A nanobody against imidazoleglycerol-phosphate dehydratase

The starting design was a 125-residue nanobody modelled lying across the strands of imidazoleglycerol-phosphate dehydratase, a histidine biosynthesis enzyme, from Candidatus Vidania fulgoroideae. All structures and binding changes described here were computed, not measured. Numbering is sequential along each chain and follows no antibody scheme.

Target sequence: MKKDFYLERKTLESNIKIRINTSHHTHFIKINSGIKAFDHMLYQTAYHGNISIKVNCIGDLMVDTHHTIEDTGIVIGKLLKKIFHYKKTRFTSAYVAMDEALTRIVVDISGRSFFNYNLKDSNSDINGISINKTIEFLKALVRQAQITLHLSNYGSNNHHIIESIFKCLGIIIKKSLKLKRKFNYSTKYD

Starting nanobody: QVQLQESGGGLVQAGGSLRLSCAASGRTFSLELMGWFRKAPGKEREFVAAILLSDGITYYADSVKGRFAFSRDNAKNTVYLQMNSLKPEDTAVYYCVAFRKPSPSDSPSSPLDYWGQGTQVTVSS

The predicted pose of the binder on its target:
Amino acid sequence: MKKDFYLERKTLESNIKIRINTSHHTHFIKINSGIKAFDHMLYQTAYHGNISIKVNCIGDLMVDTHHTIEDTGIVIGKLLKKIFHYKKTRFTSAYVAMDEALTRIVVDISGRSFFNYNLKDSNSDINGISINKTIEFLKALVRQAQITLHLSNYGSNNHHIIESIFKCLGIIIKKSLKLKRKFNYSTKYD
Amino acid sequence: QVQLQESGGGLVQAGGSLRLSCAASGRTFSLELMGWFRKAPGKEREFVAAILLSDGITYYADSVKGRFAFSRDNAKNTVYLQMNSLKPEDTAVYYCVAFRKPSPSDSPSSPLDYWGQGTQVTVSS
């Protein structure tokens, strides 16, 4: 069973390298996208997904951060397509509450790309991430992973909305693959 | 289809208590979560509390933790919200919500949620 997945995507505007490891013996989360708020959100996905991830984005941020976020969604989506080949369940749901916000994500690993959401448009940027940029990330991810994803959110604080979405994505990955909590222990006695 | 009927709202003094009820009828076997949202004048609707029907896990907004308690009666398809230590800022219309499991026959426009008509809670200072 394959547990280590790597993809590099190079364009004129960026070079994105992502490694995802689903082994319960592996423990790393190192995310350097160039956008600290986005790094925090991806960290939530990895942590709640019980996956190890390395993300390195080298890009022309002079264009804008939108391309970095969308392109990261493309790469993660392509990796998830490969990872979901090893799914343990086809249908999963996750719920996350953060103060006034409640988010639900429901996924069918269907082989067909479909994204339904109820998010209201918002241009409010929170240190390089926004509702609109999160929607573009999810559109790219869903298209490349070839999954059916329904997103329902009821909240008013954009940080709570965005963070709860990325936490839900992590829980979906964990549940779909039935990933156990990661543990490190010393092997120096072996 | 699922229909939700709220009751238990009213006027109460600060520090008082109320118990809201929400009874679900119709195709309730498909429900996944039941909960409460509230809307005060001039504010957006906000989450209050919810229960996952499969395992009974409850969620609370931070503003109500420790004051509100969720419970249910599976035989009657009814959920309850016990609201203690009420504050004037709890004044709102409280809406019961139920989320259903998606189905392979759903279209992009298929609703996944059902909402009650709302019940007014007014907390005077």
């Amino acid at each position: 069973m394959k547990k280590d997945f790597y993809l590099e995507r190079k364009t004129l505007e960026s070079n994105i390298k992502i490694r995802i490891n689903t082994s319960h013996h592996t423990h790393f989360i190192k995310i350097n996208s160039g956008i600290k708020a986005f790094d925090h959100m991806l960290y939530q996905t990895a942590y709640h997904g019980n996956i190890s991830i390395k993300v390195n984005c080298i890009g022309d941020l002079m264009v804008d951060t939108h391309h970095t976020i969308e392109d990261t969604g493309i790469v993660i989506g392509k990796l998830l397509k490969k990872i979901f080949h090893y799914k343990k369940t086809r249908f999963t749901s996750a719920y996350v509450a953060m103060d006034e916000a409640l988010t639900r994500i429901v996924v069918d690993i269907s082989g067909r790309s479909f994204f339904n959401y109820n998010l209201k448009d918002s241009n409010s940027d929170i240190n390089g991430i926004s509702i609109n940029k999160t929607i573009e990330f999810l559109k790219a991810l869903v298209r490349q992973a070839q999954i059916t994803l329904h997103l329902s959110n009821y909240g008013s604080n954009n940080h709570h909305i965005i963070e709860s979405i990325f936490k839900c994505l992590g829980i979906i990955i964990k549940k779909s693959l039935k990933l156990k909590r990661k543990f490190n222990y010393s092997t120096k006695y072996d | 289809q699922v229909q939700l009927q709220e009751s238990g709202g009213g006027l109460v003094q600060a520090g008082g208590s109320l118990r809201l009820s929400c009874a679900a009828s119709g195709r309730t076997f498909s429900l996944e979560l039941m909960g409460w949202f509230r809307k005060a004048p001039g504010k957006e609707r906000e989450f209050v509390a919810a229960i996952l029907l499969s395992d009974g896990i409850t969620y609370y907004a931070d503003s109500v933790k420790g004051r509100f308690a969720f419970s249910r009666d599976n035989a009657k398809n009814t959920v309850y919200l016990q609201m203690n230590s009420l504050k004037p800022e709890d004044t709102a219309v409280y809406y019961c919500v139920a989320f259903r499991k998606p189905s392979p026959s759903d279209s992009p426009s298929s609703p996944l949620d059902y909402w009650g008509q709302g019940t007014q809670v007014t907390v005077s200072s």

The nanobody used both its loops and its framework. Its Glu32 and Leu33 in CDR1 and Leu52 in CDR2 gathered around target Tyr95. In CDR3, Phe99 lay among target Tyr95, Leu102, Arg104 and Tyr154, and Asp113 hydrogen-bonded to that same Tyr154. Framework Phe37, Phe47 and Trp115 together covered target Ala97, Leu102 and Tyr154. In each round, a script edited the best design so far.

Round 1 paired Leu33Phe with Leu52Arg, and the predicted binding outlook was negative. Both leucines had rested against target Tyr95, and the variant could not be placed with confidence. A bulkier ring or a new charge may have suited that tyrosine poorly, but the two effects could not be separated.

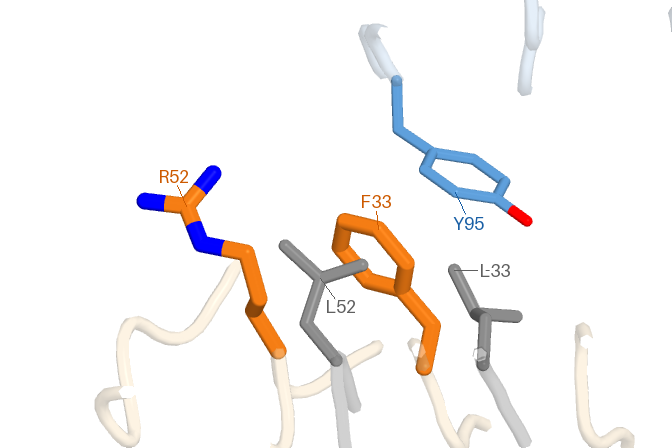
Leu33Phe and Leu52Arg beside target Tyr95, with old side chains in gray, new ones in orange and target residues in blue. These views use one predicted model apiece and draw its polar contacts as dashes; some don't hold up in repeat predictions, and the text doesn't count them.

Round 2 combined Glu32Gln, Arg100Glu and Leu112Tyr, and the variant was predicted to perform worse than the starting design. Binder Glu32 had hydrogen-bonded to target Ser93 and Tyr95, the backbone of binder Arg100 had bonded to target Arg104, and binder Leu112 had leaned on target His150. No reliable pose emerged to show whether the altered charges or the added bulk mattered more.

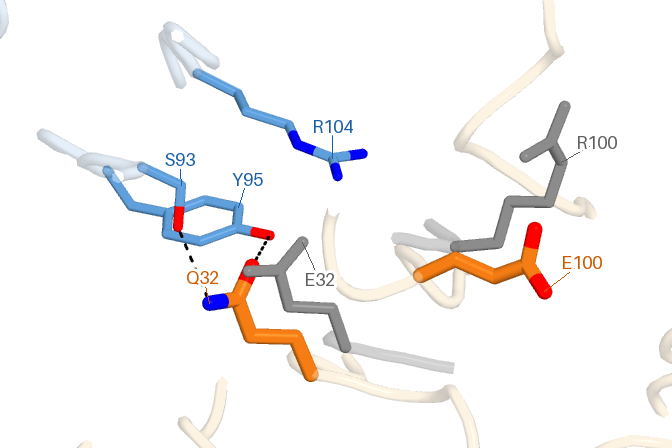
Glu32Gln and Arg100Glu with target Ser93, Tyr95 and Arg104.

Round 3 made Leu33Trp, Phe99Gln and Asp113Met, giving a variant expected to associate less readily than the starting design. The edits enlarged a side chain against target Tyr95, removed the central aromatic ring and took away the carboxylate bonded to target Tyr154. Any of these could have hurt, and the new arrangement was uncertain.

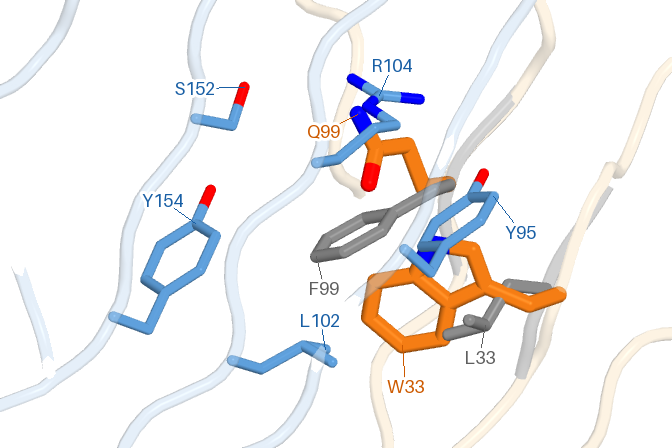
Phe99Gln and Leu33Trp, overlaid on the earlier pose, with target Tyr95, Leu102, Arg104 and Tyr154.

Round 4 tried Phe99Tyr alone, and the computed outlook was unfavorable. The phenylalanine had been surrounded by target Tyr95, Leu102, Arg104 and Tyr154. An extra hydroxyl may have been hard to accommodate in this version of CDR3, although there was no dependable pose to confirm it.

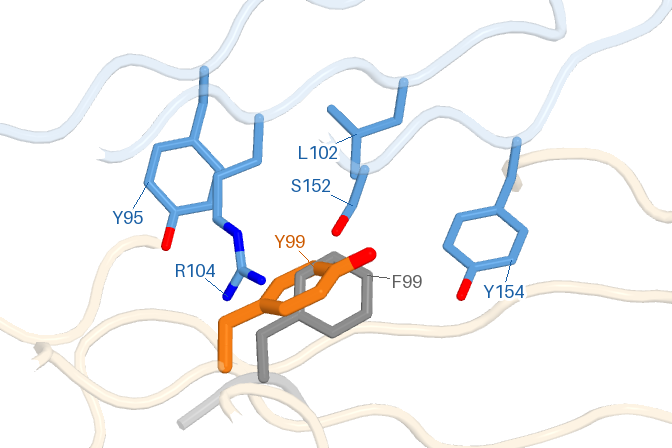
Phe99Tyr among target Tyr95, Leu102, Arg104, Ser152 and Tyr154.

In round 5, Asp113Tyr fared worse than the starting design in the prediction. A small acid that bonded to target Tyr154 became a large neutral ring, and the variant found no convincing position. Either the size or the loss of the carboxylate could have been responsible.

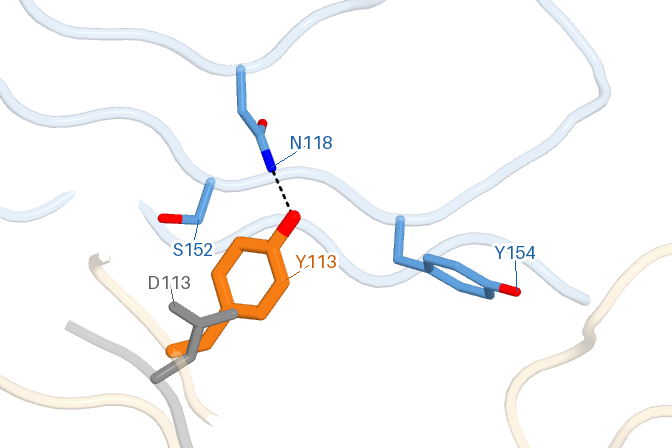
Asp113Tyr near target Asn118, Ser152 and Tyr154.

Round 6 joined Leu112Met to Asp113Arg, and the variant was modelled as binding less readily than the starting design. The branched side chain on target His150 became a more flexible one, and the hydrogen-bond acceptor facing target Tyr154 became a long, positive donor. The charge reversal was a natural suspect, but it was not tested alone and the pose was unresolved.

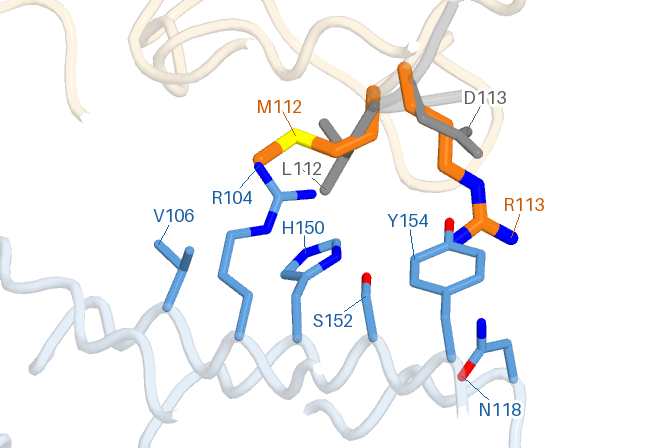
Leu112Met and Asp113Arg, overlaid on the earlier pose, with target Val106, His150, Ser152 and Tyr154.

Round 7 made Leu33Val, with a negative outlook for predicted binding. Valine is also hydrophobic, but it is shorter and branches closer to the backbone, so it may not have reached target Tyr95 as leucine had. The placement was too uncertain to check.

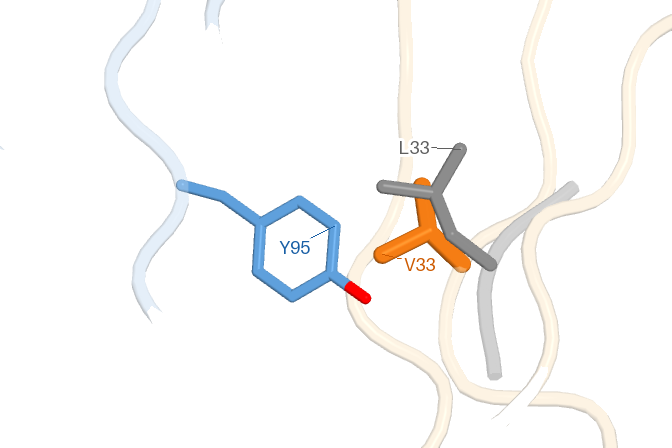
Leu33Val beside target Tyr95.

Round 8 introduced Glu32Leu, which was computed to do worse against the target than the starting design. A leucine side chain cannot make the hydrogen bonds that glutamate had made to target Ser93 and Tyr95. No trustworthy pose was obtained, but the result suggested that this spot needed polar chemistry.

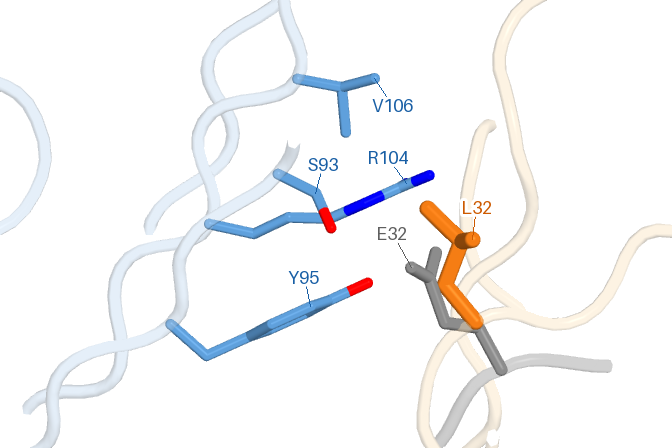
Glu32Leu with target Ser93, Tyr95, Arg104 and Val106.

Round 9 made Asp113Gly, and the variant was expected to associate less readily than the starting design. Glycine removed the side chain bonded to target Tyr154 and may have loosened the loop, and the complex was poorly defined. With both tyrosine and glycine losing here, the missing carboxylate seemed a likelier explanation than size alone.

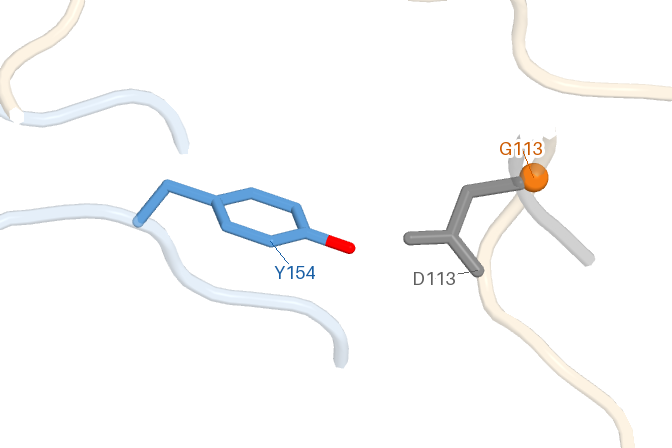
Asp113Gly, overlaid on the earlier pose, beside target Tyr154.

Round 10 paired Phe29Ser in CDR1 with Ser107Asp in CDR3, and the predicted outlook was roughly neutral. Neither original residue had touched the target consistently, which may explain the indifference, though this variant's pose was also doubtful. The starting design remained the best design so far, with no edit yet carried forward.

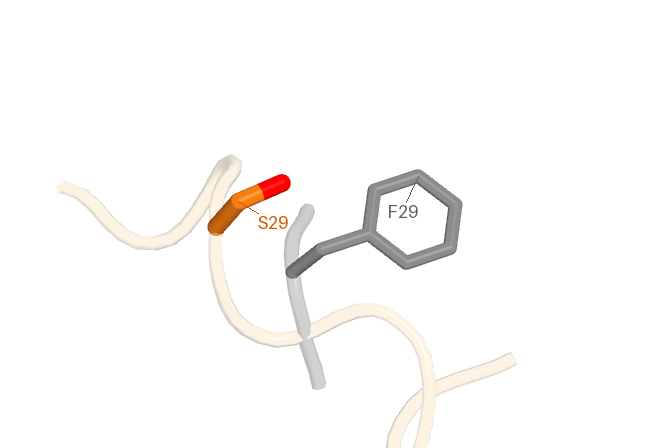
Phe29Ser, with no target residue near enough to be drawn.

Round 11 combined Lys101Arg with Asp113Glu, and the variant was predicted to perform better than the starting design. Binder Lys101 had made no steady contact, and the arginine only grazed target Arg104. Binder Glu113 kept the hydrogen bond to target Tyr154, while binder Phe99 lost its contact with that ring. Unlike the earlier replacements at 113, glutamate preserved the carboxylate, and its extra reach may have helped, although neither edit was isolated. Both were carried forward.

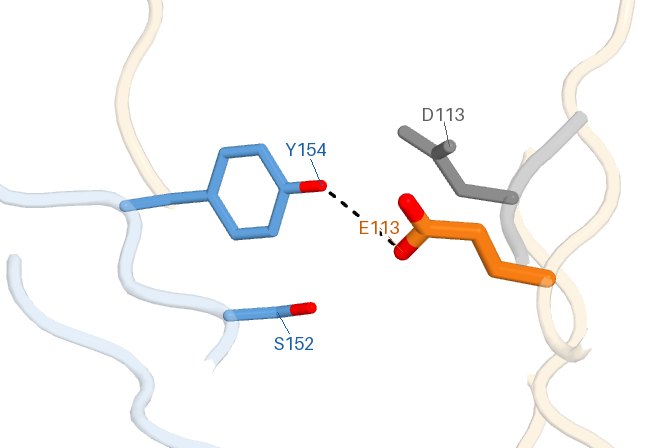
Asp113Glu beside target Ser152 and Tyr154.

Round 12 made Phe99Tyr, Arg101Leu and Pro104Glu, and the computed outlook was strongly positive relative to the round 11 design. Binder Tyr99 lay against target Tyr95 and Arg104, as the phenylalanine had, and binder Leu101 merely brushed target Ser93 and Arg104. Binder Glu104 retained the proline's contact with target Phe91 and added a salt bridge to target Arg90.

The rest of CDR3 also engaged more closely. The backbone of its Pro108 gained a hydrogen bond to target His150, its Leu112 reached target Val106, and its Glu113 bonded to target Ser152. Since Phe99Tyr alone had lost in round 4, either its effect depended on the surrounding loop or the other edits outweighed it. All three were kept in the new best design so far.

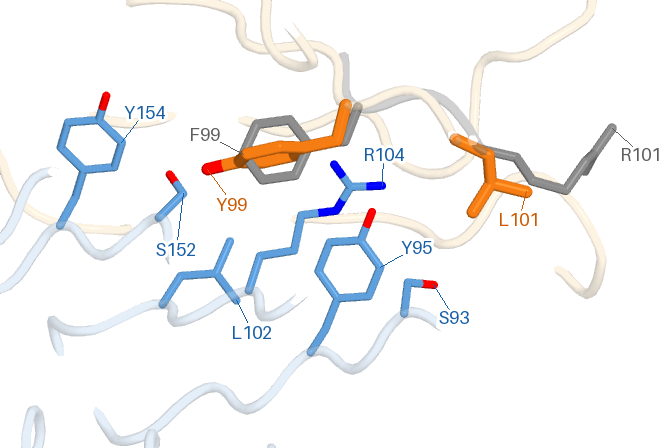
Phe99Tyr and Arg101Leu with target Ser93, Tyr95, Leu102, Arg104 and Tyr154.

Round 13 introduced Tyr99Ser, Glu104Leu and Leu112Asp, and the variant was predicted to associate far less readily than the round 12 design. It lacked both the ring against target Tyr95 and Arg104 and the acid paired with target Arg90, and it put a charge where leucine had met target Val106 and His150. Each was a plausible cost, but no credible pose was available to distinguish them, and none was kept.

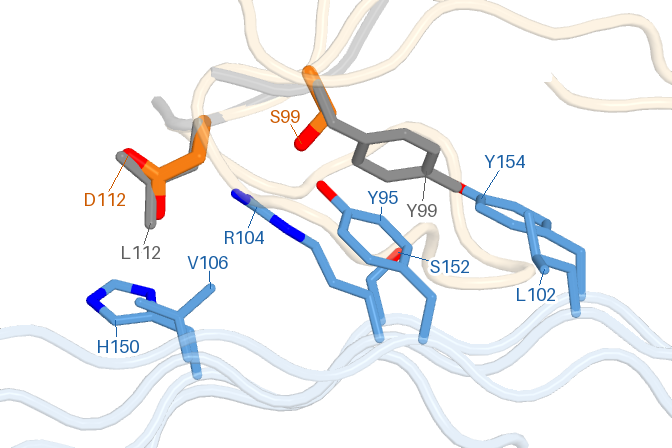
Leu112Asp and Tyr99Ser, overlaid on the earlier pose, with target Tyr95, Arg104, Val106 and His150.

Round 14 tried Tyr59Thr in CDR2, and the predicted outlook was positive relative to the round 12 design. The tyrosine had rested on target Ala97, whereas threonine only skimmed target Tyr95 and Ala97. Binder Tyr99 gained contact with target Leu102, but binder Glu32 and Leu52 lost theirs with target Tyr95, including the glutamate's hydrogen bond. A smaller side chain may have let the nanobody settle differently, though the contacts did not clearly explain the gain. The edit was carried forward.

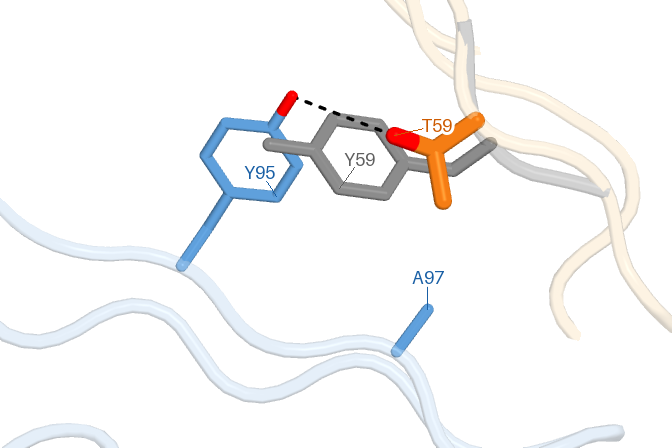
Tyr59Thr near target Tyr95 and Ala97.

Round 15 combined Pro102Phe, Pro108Gly and Leu112Pro, and the variant performed far worse in the prediction than the round 14 design. Binder Pro102 had sat on target Phe91 and Val106, binder Pro108 on target Phe114 with a backbone bond to target His150, and binder Leu112 on target Val106 and His150. Because proline restricts the backbone, these edits probably changed the loop's shape as well as its surface. The variant could not be positioned reliably and was dropped.

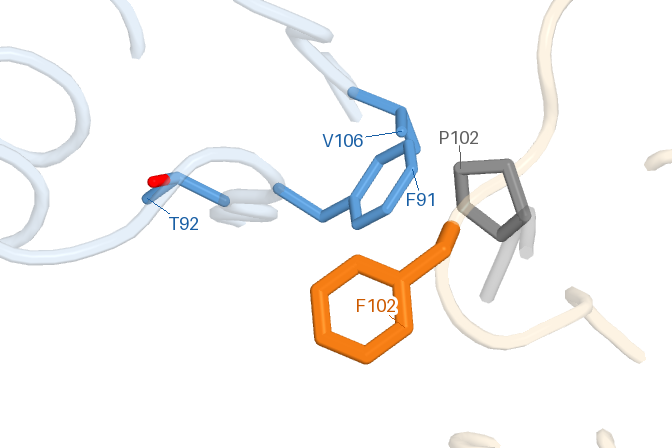
Pro102Phe, overlaid on the earlier pose, with target Phe91, Thr92 and Val106.

Round 16 made Ser109Trp, giving a variant expected to bind far less readily than the round 14 design. Serine had scarcely reached target Phe114, while tryptophan lay against it, and binder Leu52 regained target Tyr95. However, binder Asp62 lost its contact and backbone hydrogen bond with target Asp99, and binder Tyr99 left target Leu102. The large ring may have made its local contact by shifting the rest of the interface. It was not kept.

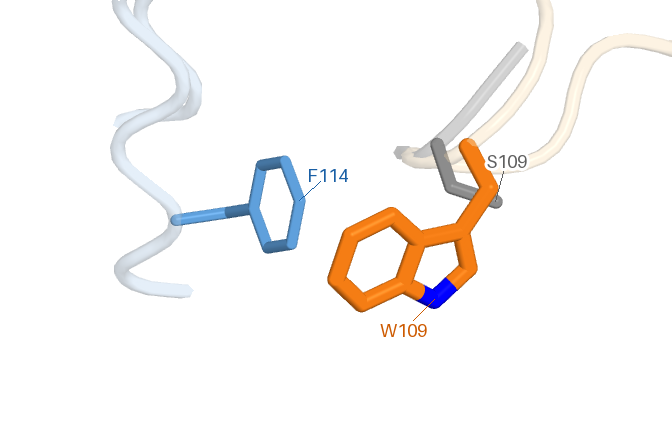
Ser109Trp beside target Phe114.

The overall best was the round 14 design, which differed from the start by Tyr59Thr, Phe99Tyr, Lys101Leu, Pro104Glu and Asp113Glu. Its interface was confidently modelled, and its predicted binding was far better than that of the starting design.

Final nanobody: QVQLQESGGGLVQAGGSLRLSCAASGRTFSLELMGWFRKAPGKEREFVAAILLSDGITTYADSVKGRFAFSRDNAKNTVYLQMNSLKPEDTAVYYCVAYRLPSESDSPSSPLEYWGQGTQVTVSS

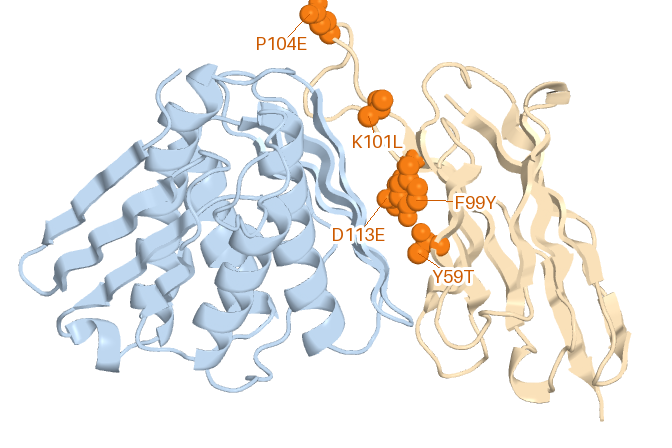
The whole final complex, with the target in pale blue, the binder in pale orange and the side chains that differ from the start as orange spheres.

Against this target, the predictions favored a binder that covered the strands with aromatic and aliphatic side chains and supplied acids to nearby polar groups. Framework Phe37, Phe47 and Trp115, never edited, still covered target Ala97, Leu102 and Tyr154. In CDR3, the favored set was an aromatic ring at 99 against target Leu102 and Arg104, prolines at 102 and 108, leucine at 112 on target Val106 and His150, and a carboxylate at 113 reaching target Ser152 and Tyr154. Binder Tyr99, Leu101 and Glu104 were favored only as a group, and the salt bridge to target Arg90 was absent from the final model. Outside CDR3, the predictions preferred threonine over tyrosine at 59, leucine at 33 on target Tyr95, and glutamate at 32, which ended up bonded to target Ser93 and paired with target Arg104. They disfavored removing the acid at 32 or 113, shortening the side chain at 33, putting tryptophan at 109, and combinations that stripped the ring from 99 or rearranged the prolines at 102 and 108 along with the leucine at 112.